Side-chain edits in a minibinder for a Bacteroidales TIR domain-containing protein

A tryptophan on one of the target's helices was the landmark of this site, with aromatic rings of the binder resting against it. The target was a TIR domain-containing protein from Bacteroidales, and the binder was a 65-residue minibinder that met it with two helices. None of these binders was made or assayed, so every structure and binding effect is a prediction.

Target sequence: MEYFSEAHFRAITNRMSLYEQRTYSDNYQGLPMNEQFDIFLSYNISDSDVVKGIFYALSNMGFKVYLDCIVDANMKRNETDKNTAKRIQQRLKNSKSLIYAQSPDAGKSNWMPWELGVVDGHTGKCMIMPVTKDAKPVSPRREYLLLYPYIMPYGIREEMRVFTEQYSIYGEDINSYIRK

Starting binder: ERERLERRARRLSAQTQATYRRMVADHEATGRSKAAIRAKYAGELRRLYDAFLRVMDRLEELDRQ

Predicted complex (target, then binder):
Amino acid sequence: MEYFSEAHFRAITNRMSLYEQRTYSDNYQGLPMNEQFDIFLSYNISDSDVVKGIFYALSNMGFKVYLDCIVDANMKRNETDKNTAKRIQQRLKNSKSLIYAQSPDAGKSNWMPWELGVVDGHTGKCMIMPVTKDAKPVSPRREYLLLYPYIMPYGIREEMRVFTEQYSIYGEDINSYIRK
Amino acid sequence: ERERLERRARRLSAQTQATYRRMVADHEATGRSKAAIRAKYAGELRRLYDAFLRVMDRLEELDRQ
């Protein structure tokens, strides 16, 4: 069973025209703090083209996706800003689900196990999407990630499916899973 | 005040990780479904998160002074 590759998502970004990228950015500018999202996209991936590719793929499926470098563009992930933790909390509480896009190859700096707890604790859905350089599966450094459903590519078209205990062989369509 | 808050944040992070280790052990020992394990510990994780958020909110206030 394979994971998504970095190249898969980077290619999605590279196929986006400047007009299309600007349209996404414009649609997400200035959103109020009570804006509702289908997905909070959390990540430890350093390549912004990979992360944006994930955002575009999910957005093209019709999901409203929170990604900090798109939605709150005046705030960078590592910049100190007023009420940063409060802002993240509000975005998390206003999101129906969370996807943690995780690079096992990055090693460390996965600092946000509490984000998983918030969404789970408030009836949200938390999913892990591993992304590796060569699409090969790697055991997670944090064993508890295995307690969550994984998003993996299915079939030749590399369709996003959510693999749960009930849908362990073929996975479940991500639209069906998130919208339940 | 800042140093105290930072120590508290580290302690809460460690407690959250310890909770997750117990979840893994519970799953392995009981064979309960992963969804059932997550549900069993959700309240504890939420309480740890609420405490962590209060610490982070206070640290951000100190950064504004």
């Amino acid at each position: 069973m394979e994971y998504f590759s970095e190249a898969h998502f980077r290619a999605i970004t590279n196929r986006m025209s400047l007009y299309e990228q600007r349209t996404y950015s414009d649609n997400y500018q200035g959103l109020p703090m009570n804006e509702q999202f289908d997905i909070f996209l959390s990540y430890n991936i350093s390549d912004s083209d990979v992360v944006k590719g994930i955002f575009y793929a999910l957005s093209n499926m019709g999901f409203k996706v929170y990604l900090d470098c798109i939605v709150d563009a005046n705030m960078k992930r590592n910049e100190t800003d007023k009420n940063t933790a409060k802002r993240i909390q509000q975005r998390l509480k206003n999101s129906k689900s969370l996807i943690y896009a995780q690079s096992p190859d990055a090693g460390k700096s996965n600092w946000m196990p509490w984000e998983l707890g918030v969404v789970d604790g408030h009836t949200g859905k938390c999913m892990i999407m591993p992304v590796t350089k060569d699409a090969k599966p790697v055991s997670p450094r944090r064993e508890y990630l295995l307690l969550y459903p994984y998003i993996m590519p299915y079939g030749i078209r590399e369709e996003m499916r959510v693999f749960t205990e009930q849908y362990s062989i073929y996975g479940e369509d991500i639209n069906s899973y998130i919208r339940k | 005040e800042r140093e105290r808050l930072e120590r508290r944040a580290r302690r809460l992070s460690a407690q959250t990780q310890a909770t997750y280790r117990r979840m893994v052990a519970d799953h392995e020992a009981t064979g309960r479904s992963k969804a059932a394990i997550r549900a069993k510990y959700a309240g504890e994780l939420r309480r740890l998160y609420d405490a962590f958020l209060r610490v982070m909110d206070r640290l951000e206030e100190l950064d504004r002074q």

Each design was built on the baseline, meaning the best design up to that point. Edits always refer to binder residues.

The first design was Tyr49Ile, in the second helix, where the tyrosine had rested on the target's Trp114 and Val118. Versus the baseline, it was predicted to bind worse and was dropped. No reliable bound structure emerged, but a compact, branched isoleucine probably could not cover the surface that the ring had.

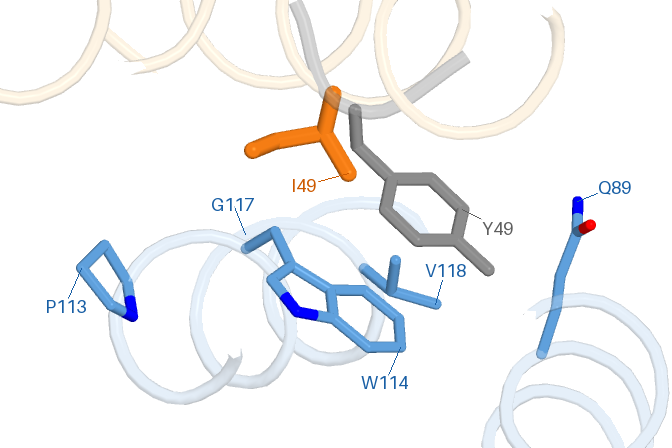
Tyr49Ile, with the old side chain gray, the new one orange and target residues, including Trp114 and Val118, blue. In every panel, a dashed line is a polar contact in that particular model; some don't hold up in repeat predictions, and the text doesn't count them.

Gln17Glu + Arg46Val changed a first-helix glutamine with no steady partner and a second-helix arginine that lay against the target's His122. Built into the baseline, the pair tightened predicted binding and was carried forward. Glu17 formed a salt bridge with the target's Arg142 and a hydrogen bond to its Tyr144, while Val46 only grazed its Gly117 and Gly121. The new charge pair was a plausible contributor, though neither edit was tried alone.

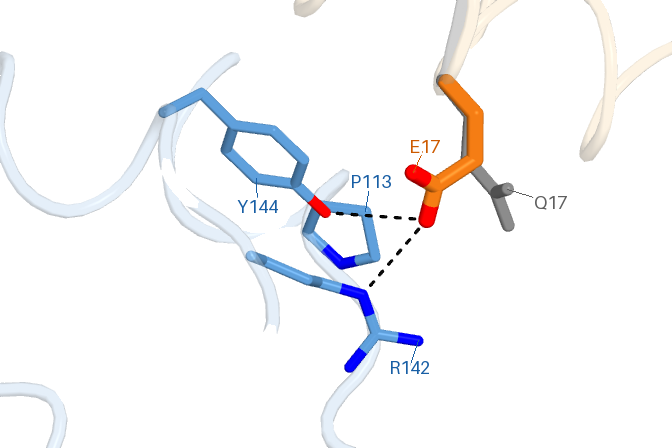
Gln17Glu beside the target's Pro113, Arg142 and Tyr144.

Next came Arg38Glu + Phe52Val, both in the second helix. Arg38 had formed a salt bridge with the target's Asp120 and a hydrogen bond to its Leu147 backbone, and Phe52 had covered its Met112 and Trp114. The prediction was strongly unfavorable, and the baseline stood. The binder could not be placed with confidence. An acid facing Asp120 would be expected to repel it, though losing the ring may also have mattered.

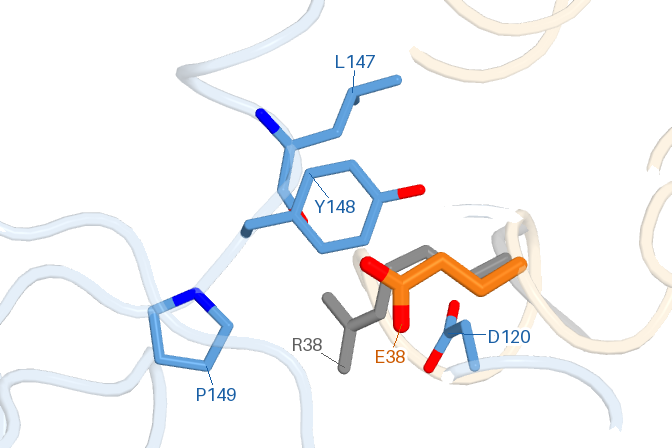
Arg38Glu laid onto the earlier design's pose, near the target's Asp120, Leu147 and Tyr148.

Tyr20Val + Lys34Arg altered both helices. Tyr20 had nestled among the target's Pro113, Tyr144 and Tyr148, hydrogen bonding to Tyr148 and to the backbone of Pro113 and Gly117. Lys34 had lain along the target's Leu146, Leu147 and Glu165, bonding to the Leu146 backbone. Predicted affinity fell sharply, and neither edit was kept. With no trustworthy pose the cause was uncertain, but valine likely left much of the tyrosine's space empty.

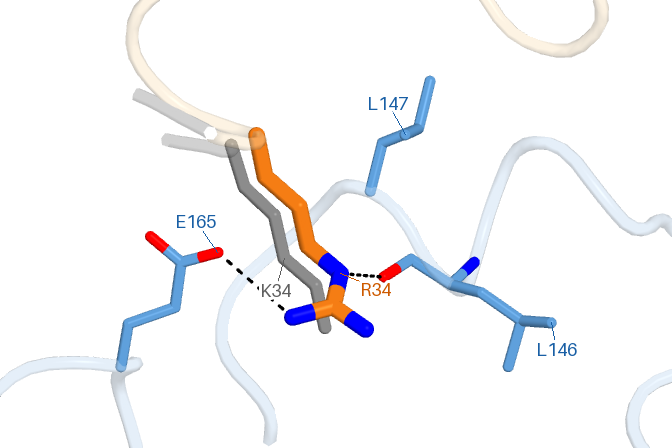
Lys34Arg with the target's Leu146, Leu147 and Glu165.

Ser13Trp + Tyr20Ile replaced the same tyrosine, along with a first-helix serine that touched the target's Trp114. Versus the baseline, this design was predicted to bind far worse and was discarded. Again no convincing complex formed. A branched aliphatic residue seemed a poor substitute for the ring at position 20, although the bulky tryptophan could have shared the blame.

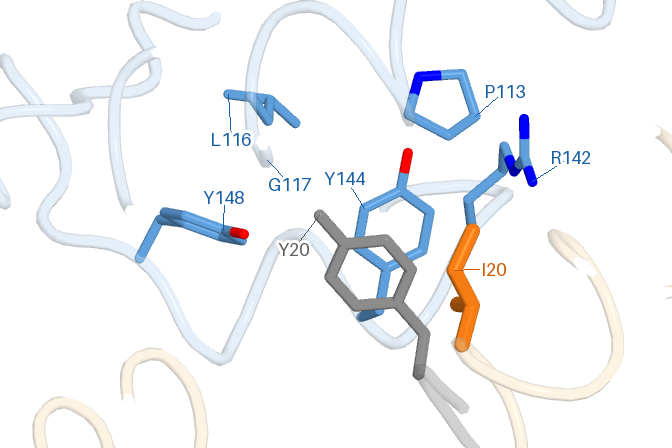
Tyr20Ile among the target's Pro113, Gly117, Tyr144 and Tyr148.

Phe52Asn + Glu60Asp removed the ring beside the target's Met112 and Trp114 and shortened a glutamate that bonded to its Thr84 backbone. Introduced together, the edits roughly preserved predicted binding, and the baseline stayed. Asn52 only brushed Trp114, and Asp60 scarcely reached the target's Asn83, Thr84 and Ala85. Contacts had thinned at little apparent cost, suggesting that neither original side chain was essential.

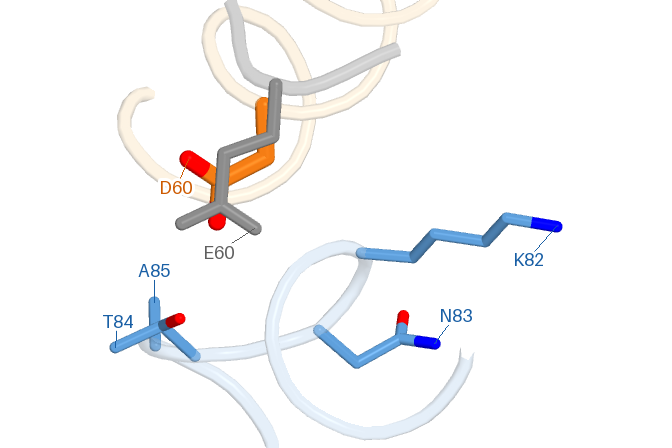
Glu60Asp near the target's Asn83, Thr84 and Ala85.

Lys34Phe + Leu53Gln exchanged the lysine that bonded to the target's Leu146 backbone and a second-helix leucine that sat on its Ala85 and Gln89. The computed effect was very unfavorable, and the pair was set aside. There was no dependable pose to inspect. Phenylalanine lacks lysine's hydrogen-bonding tip, and glutamine made a nonpolar side chain polar, so either could have hurt.

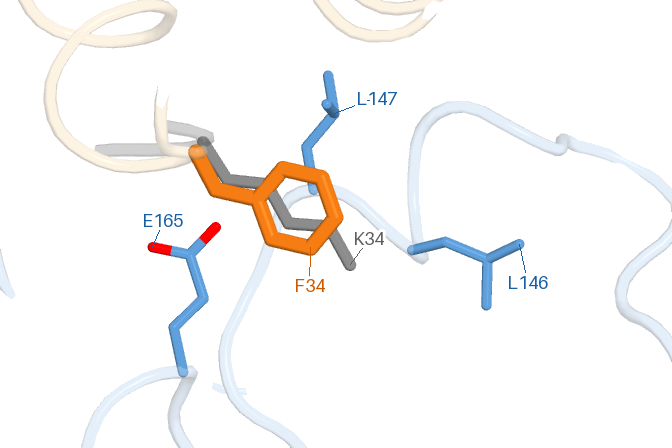
Lys34Phe beside the target's Leu146, Leu147 and Glu165.

Ser13Tyr + Tyr20Trp enlarged both the serine next to the target's Trp114 and the tyrosine against its Pro113 and Tyr144. Predicted affinity was about level, leaving the baseline in place. The binder shifted, with Tyr13 meeting the target's Met112 and Trp20 its Glu115 and Tyr144, while the binder's Glu17 lost hold of Tyr144. New contacts apparently compensated for those given up.

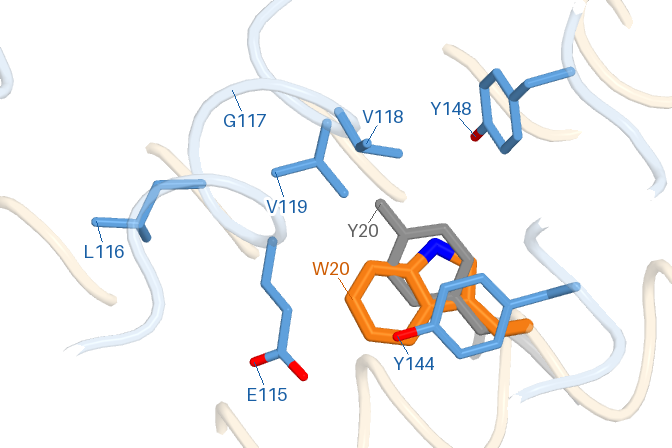
Tyr20Trp with the target's Glu115, Tyr144 and Tyr148.

Lys34Gly + Leu53Ile removed the side chain lying along the target's Leu146 and Leu147 and reshaped the one on its Ala85 and Gln89. Versus the baseline, the design was predicted to bind about equally well and was not adopted. Gly34 kept only a backbone hydrogen bond to the target's Glu165, while Ile53 retained the leucine's partners. A level result from a pair can mean either two neutral edits or opposing effects.

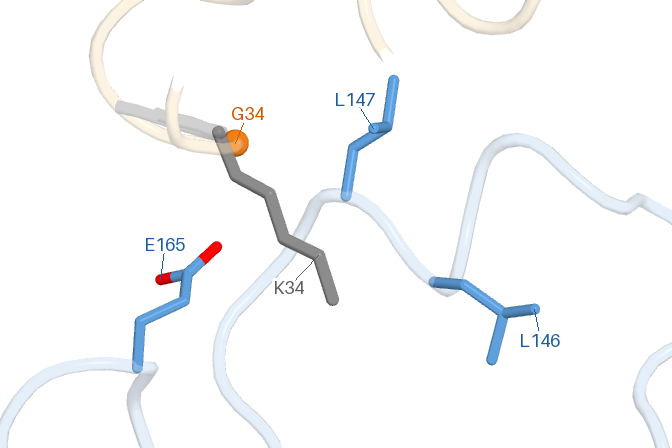
Lys34Gly near the target's Leu146, Leu147 and Glu165.

Leu53Ile then appeared alone, at the same contact with the target's Ala85 and Gln89. Placed in the baseline, it strengthened predicted binding and was kept. Ile53 also reached the target's Lys86, and the binder's Asp57 gained contact with its Asn83. Branching closer to the backbone probably fitted this helical surface better. The comparison also implied that losing Lys34 had cancelled this benefit in the previous design.

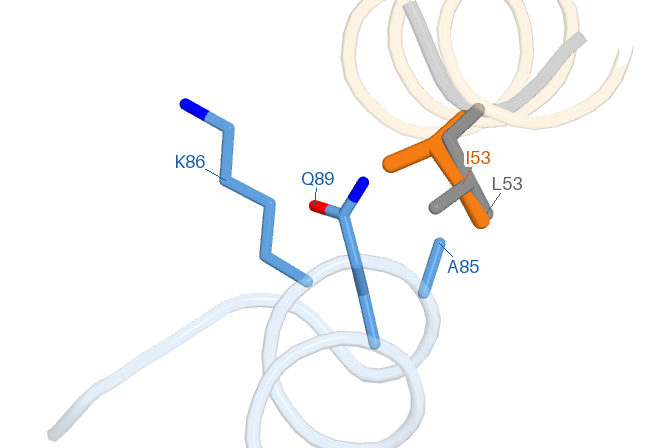
Leu53Ile against the target's Ala85, Lys86 and Gln89.

Met56Gln + Asp57Ile lay a helical turn farther along. Met56 had skimmed the target's Ala85, while Asp57 had hydrogen bonded to its Asn83 and formed a salt bridge with its Lys86. The prediction was favorable, and this became the baseline. Gln56 settled on the target's Trp111, and Ile57 lay against Ala85 and Lys86, keeping a backbone bond to Asn83. Exposed salt bridges often contribute little because water competes for the charges, so added packing from either edit may have outweighed that loss.

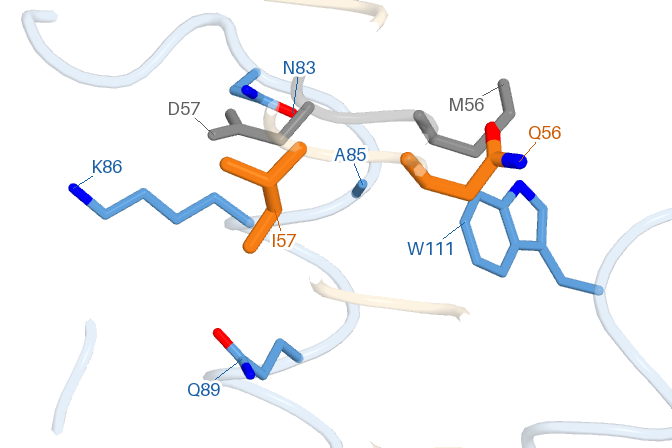
Met56Gln + Asp57Ile with the target's Asn83, Ala85, Lys86 and Trp111.

Phe52Ala + Gln56Arg changed a ring now touching the target's Trp111 and Trp114 and the new glutamine on Trp111. Computed affinity hardly moved, so the baseline held. Ala52 still touched Trp114, and Arg56 stretched across both tryptophans and the target's Ala85. Arginine's flat, charged end often associates with aromatic rings and may have made up for the missing phenylalanine.

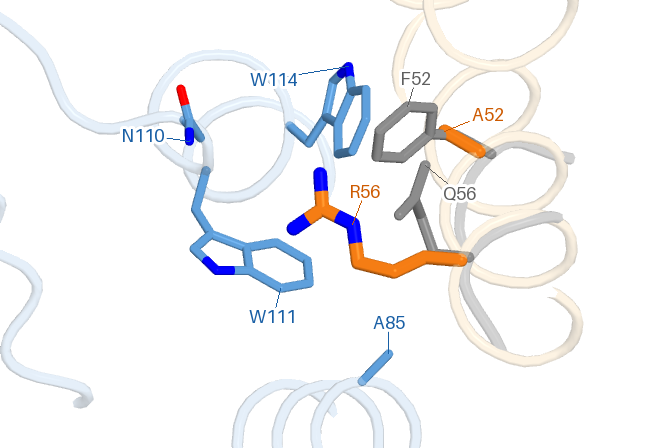
Phe52Ala + Gln56Arg beside the target's Ala85, Trp111 and Trp114.

Tyr20Ser + Lys34Arg revisited the tyrosine bonded to the target's backbone at Pro113 and Gly117 and the lysine bonded to it at Leu146. Versus the baseline, the pair was predicted to bind worse and was dropped. The pose moved, and Ser20 touched only the target's Tyr144. Arg34 kept the Leu146 bond and added a salt bridge to the target's Glu165, making the lost ring the likelier cause.

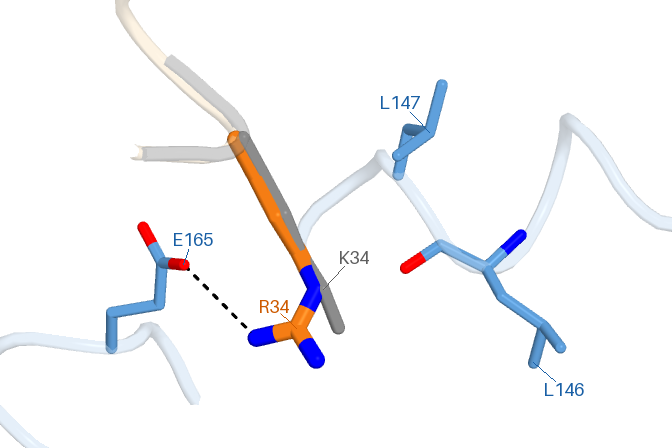
Lys34Arg alongside the target's Leu146, Leu147 and Glu165.

Glu28Arg + Phe52Tyr reversed a first-helix charge close to the target's Glu143 and added a hydroxyl to the ring on its Trp111 and Trp114. Built into the baseline, the edits left predicted binding much the same and were not retained. Arg28 formed a salt bridge with Glu143, but the binder's Tyr52 and Ile53 were out of contact with Trp111. Better charge pairing may have been offset by poorer packing.

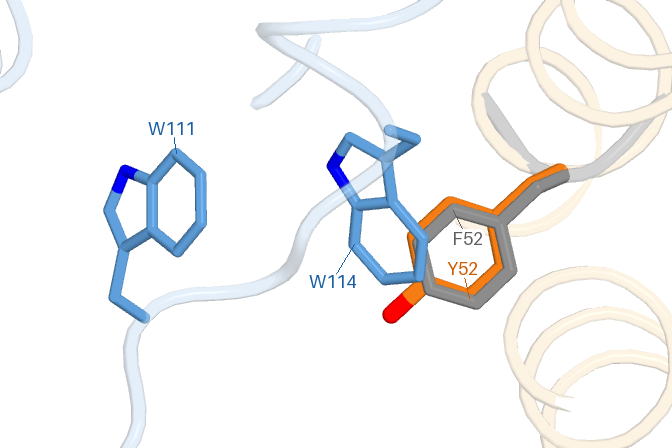
Phe52Tyr with the target's Trp111 and Trp114.

Arg38Glu + Arg64Leu replaced the arginine paired with the target's Asp120 and another, near the binder's end, that only brushed its Lys82 and Asn83. The modelled effect was heavily unfavorable, and the baseline remained. No reliable pose was found. Since Arg64 had made so little contact, and both designs containing Arg38Glu fared badly, the charge reversal was the stronger suspect.

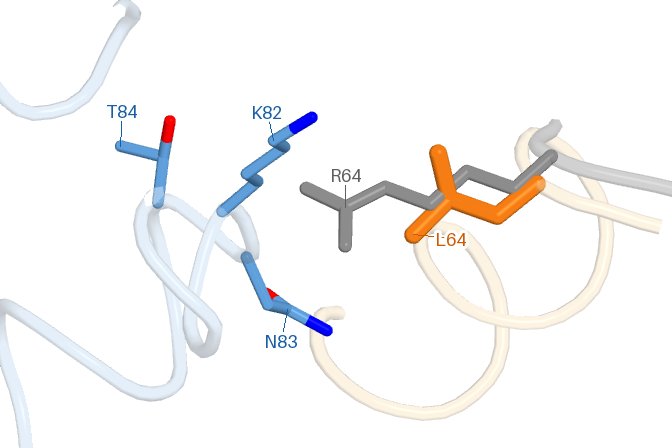
Arg64Leu laid onto the earlier design's pose, near the target's Lys82, Asn83 and Thr84.

Tyr20Phe + Lys34Tyr removed the hydroxyl bonded to the target's Pro113 and Gly117 and the amine bonded to its Leu146. Predicted affinity went down, and the design was set aside. Phe20 lay against the target's Tyr144 and Tyr148, and Tyr34 against its Leu147 and Glu165. Neither side chain bonded to the target's backbone, a loss that could have mattered at either position.

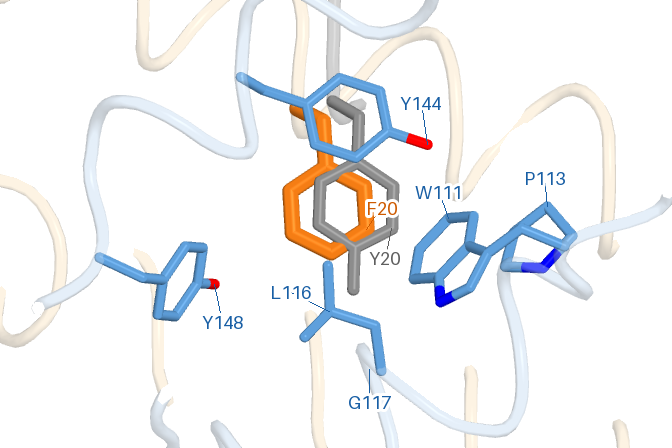
Tyr20Phe among the target's Pro113, Gly117, Tyr144 and Tyr148.

Tyr20Phe + Tyr49Phe took the hydroxyl from that same tyrosine and from the one resting on the target's Leu92, Trp114 and Val118. Versus the baseline, it was predicted to bind about as well, and nothing was carried forward. Phe20 fitted against the target's Pro113, Leu116 and Tyr144, while Phe49 kept the old partners and added the target's Gln89. The rings appeared to matter more than the hydroxyls, which pointed toward Lys34Tyr as the previous design's liability.

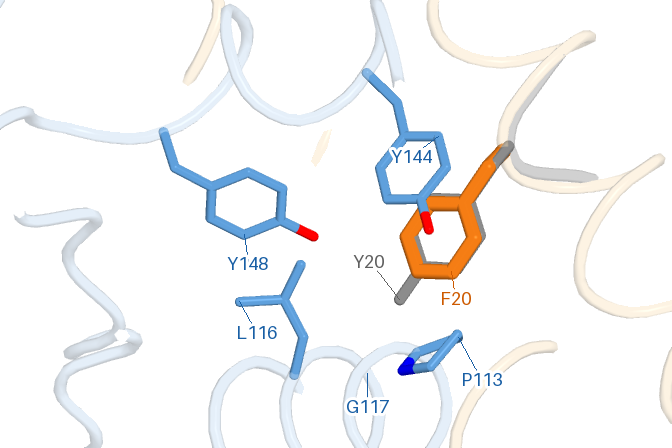
Tyr20Phe beside the target's Pro113, Leu116 and Tyr144.

Glu28Gly + Val46Ile removed the acid near the target's Glu143 and enlarged the valine that now sat on its Gly121 and His122. Introduced into the baseline, the pair tightened predicted binding and was kept. Gly28 had no steady partner, and Ile46 touched the same residues as the valine. Relief of repulsion and fuller packing were both plausible, but the contacts could not separate them, and the earlier design with Glu28Arg had removed that repulsion without a net gain.

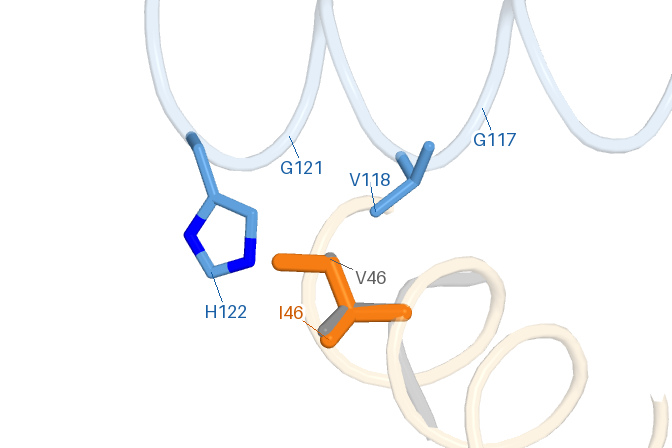
Val46Ile against the target's Gly121 and His122.

That design was the best overall and was predicted to bind far better than the start, with a confidently modelled interface. It differed from the start by Gln17Glu + Glu28Gly + Arg46Ile + Leu53Ile + Met56Gln + Asp57Ile.

Final binder: ERERLERRARRLSAQTEATYRRMVADHGATGRSKAAIRAKYAGELIRLYDAFIRVQIRLEELDRQ

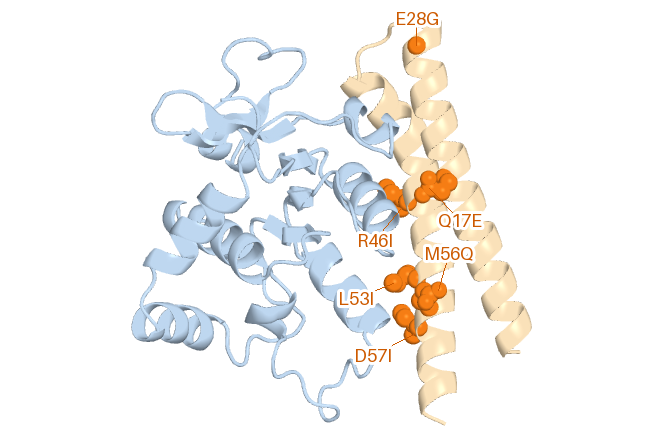
The whole final complex, with the target pale blue, the binder pale orange and side chains that differ from the start as orange spheres.

Against this target, the predictions favored aromatic rings at binder position 20, against the target's Pro113 and Tyr144, and at position 49, against its Trp114 and Val118. Phenylalanine served about as well as tyrosine when placed at both. They also favored Arg38 opposite the target's Asp120, and a long hydrogen-bond donor such as Lys34 reaching its Leu146 backbone. Around these anchors, isoleucine at binder position 53 was the only gain traced to a single edit. Isoleucines at 46 and 57, glutamine at 56, glycine at 28 and an acid at 17 facing the target's Arg142 were each favored as part of a pair, while binder positions 52 and 60 appeared more forgiving. The predictions argued against small or branched aliphatic residues in place of the anchoring rings, an acid at 38, and glycine or an aromatic ring at 34, though most of that evidence also came from paired edits.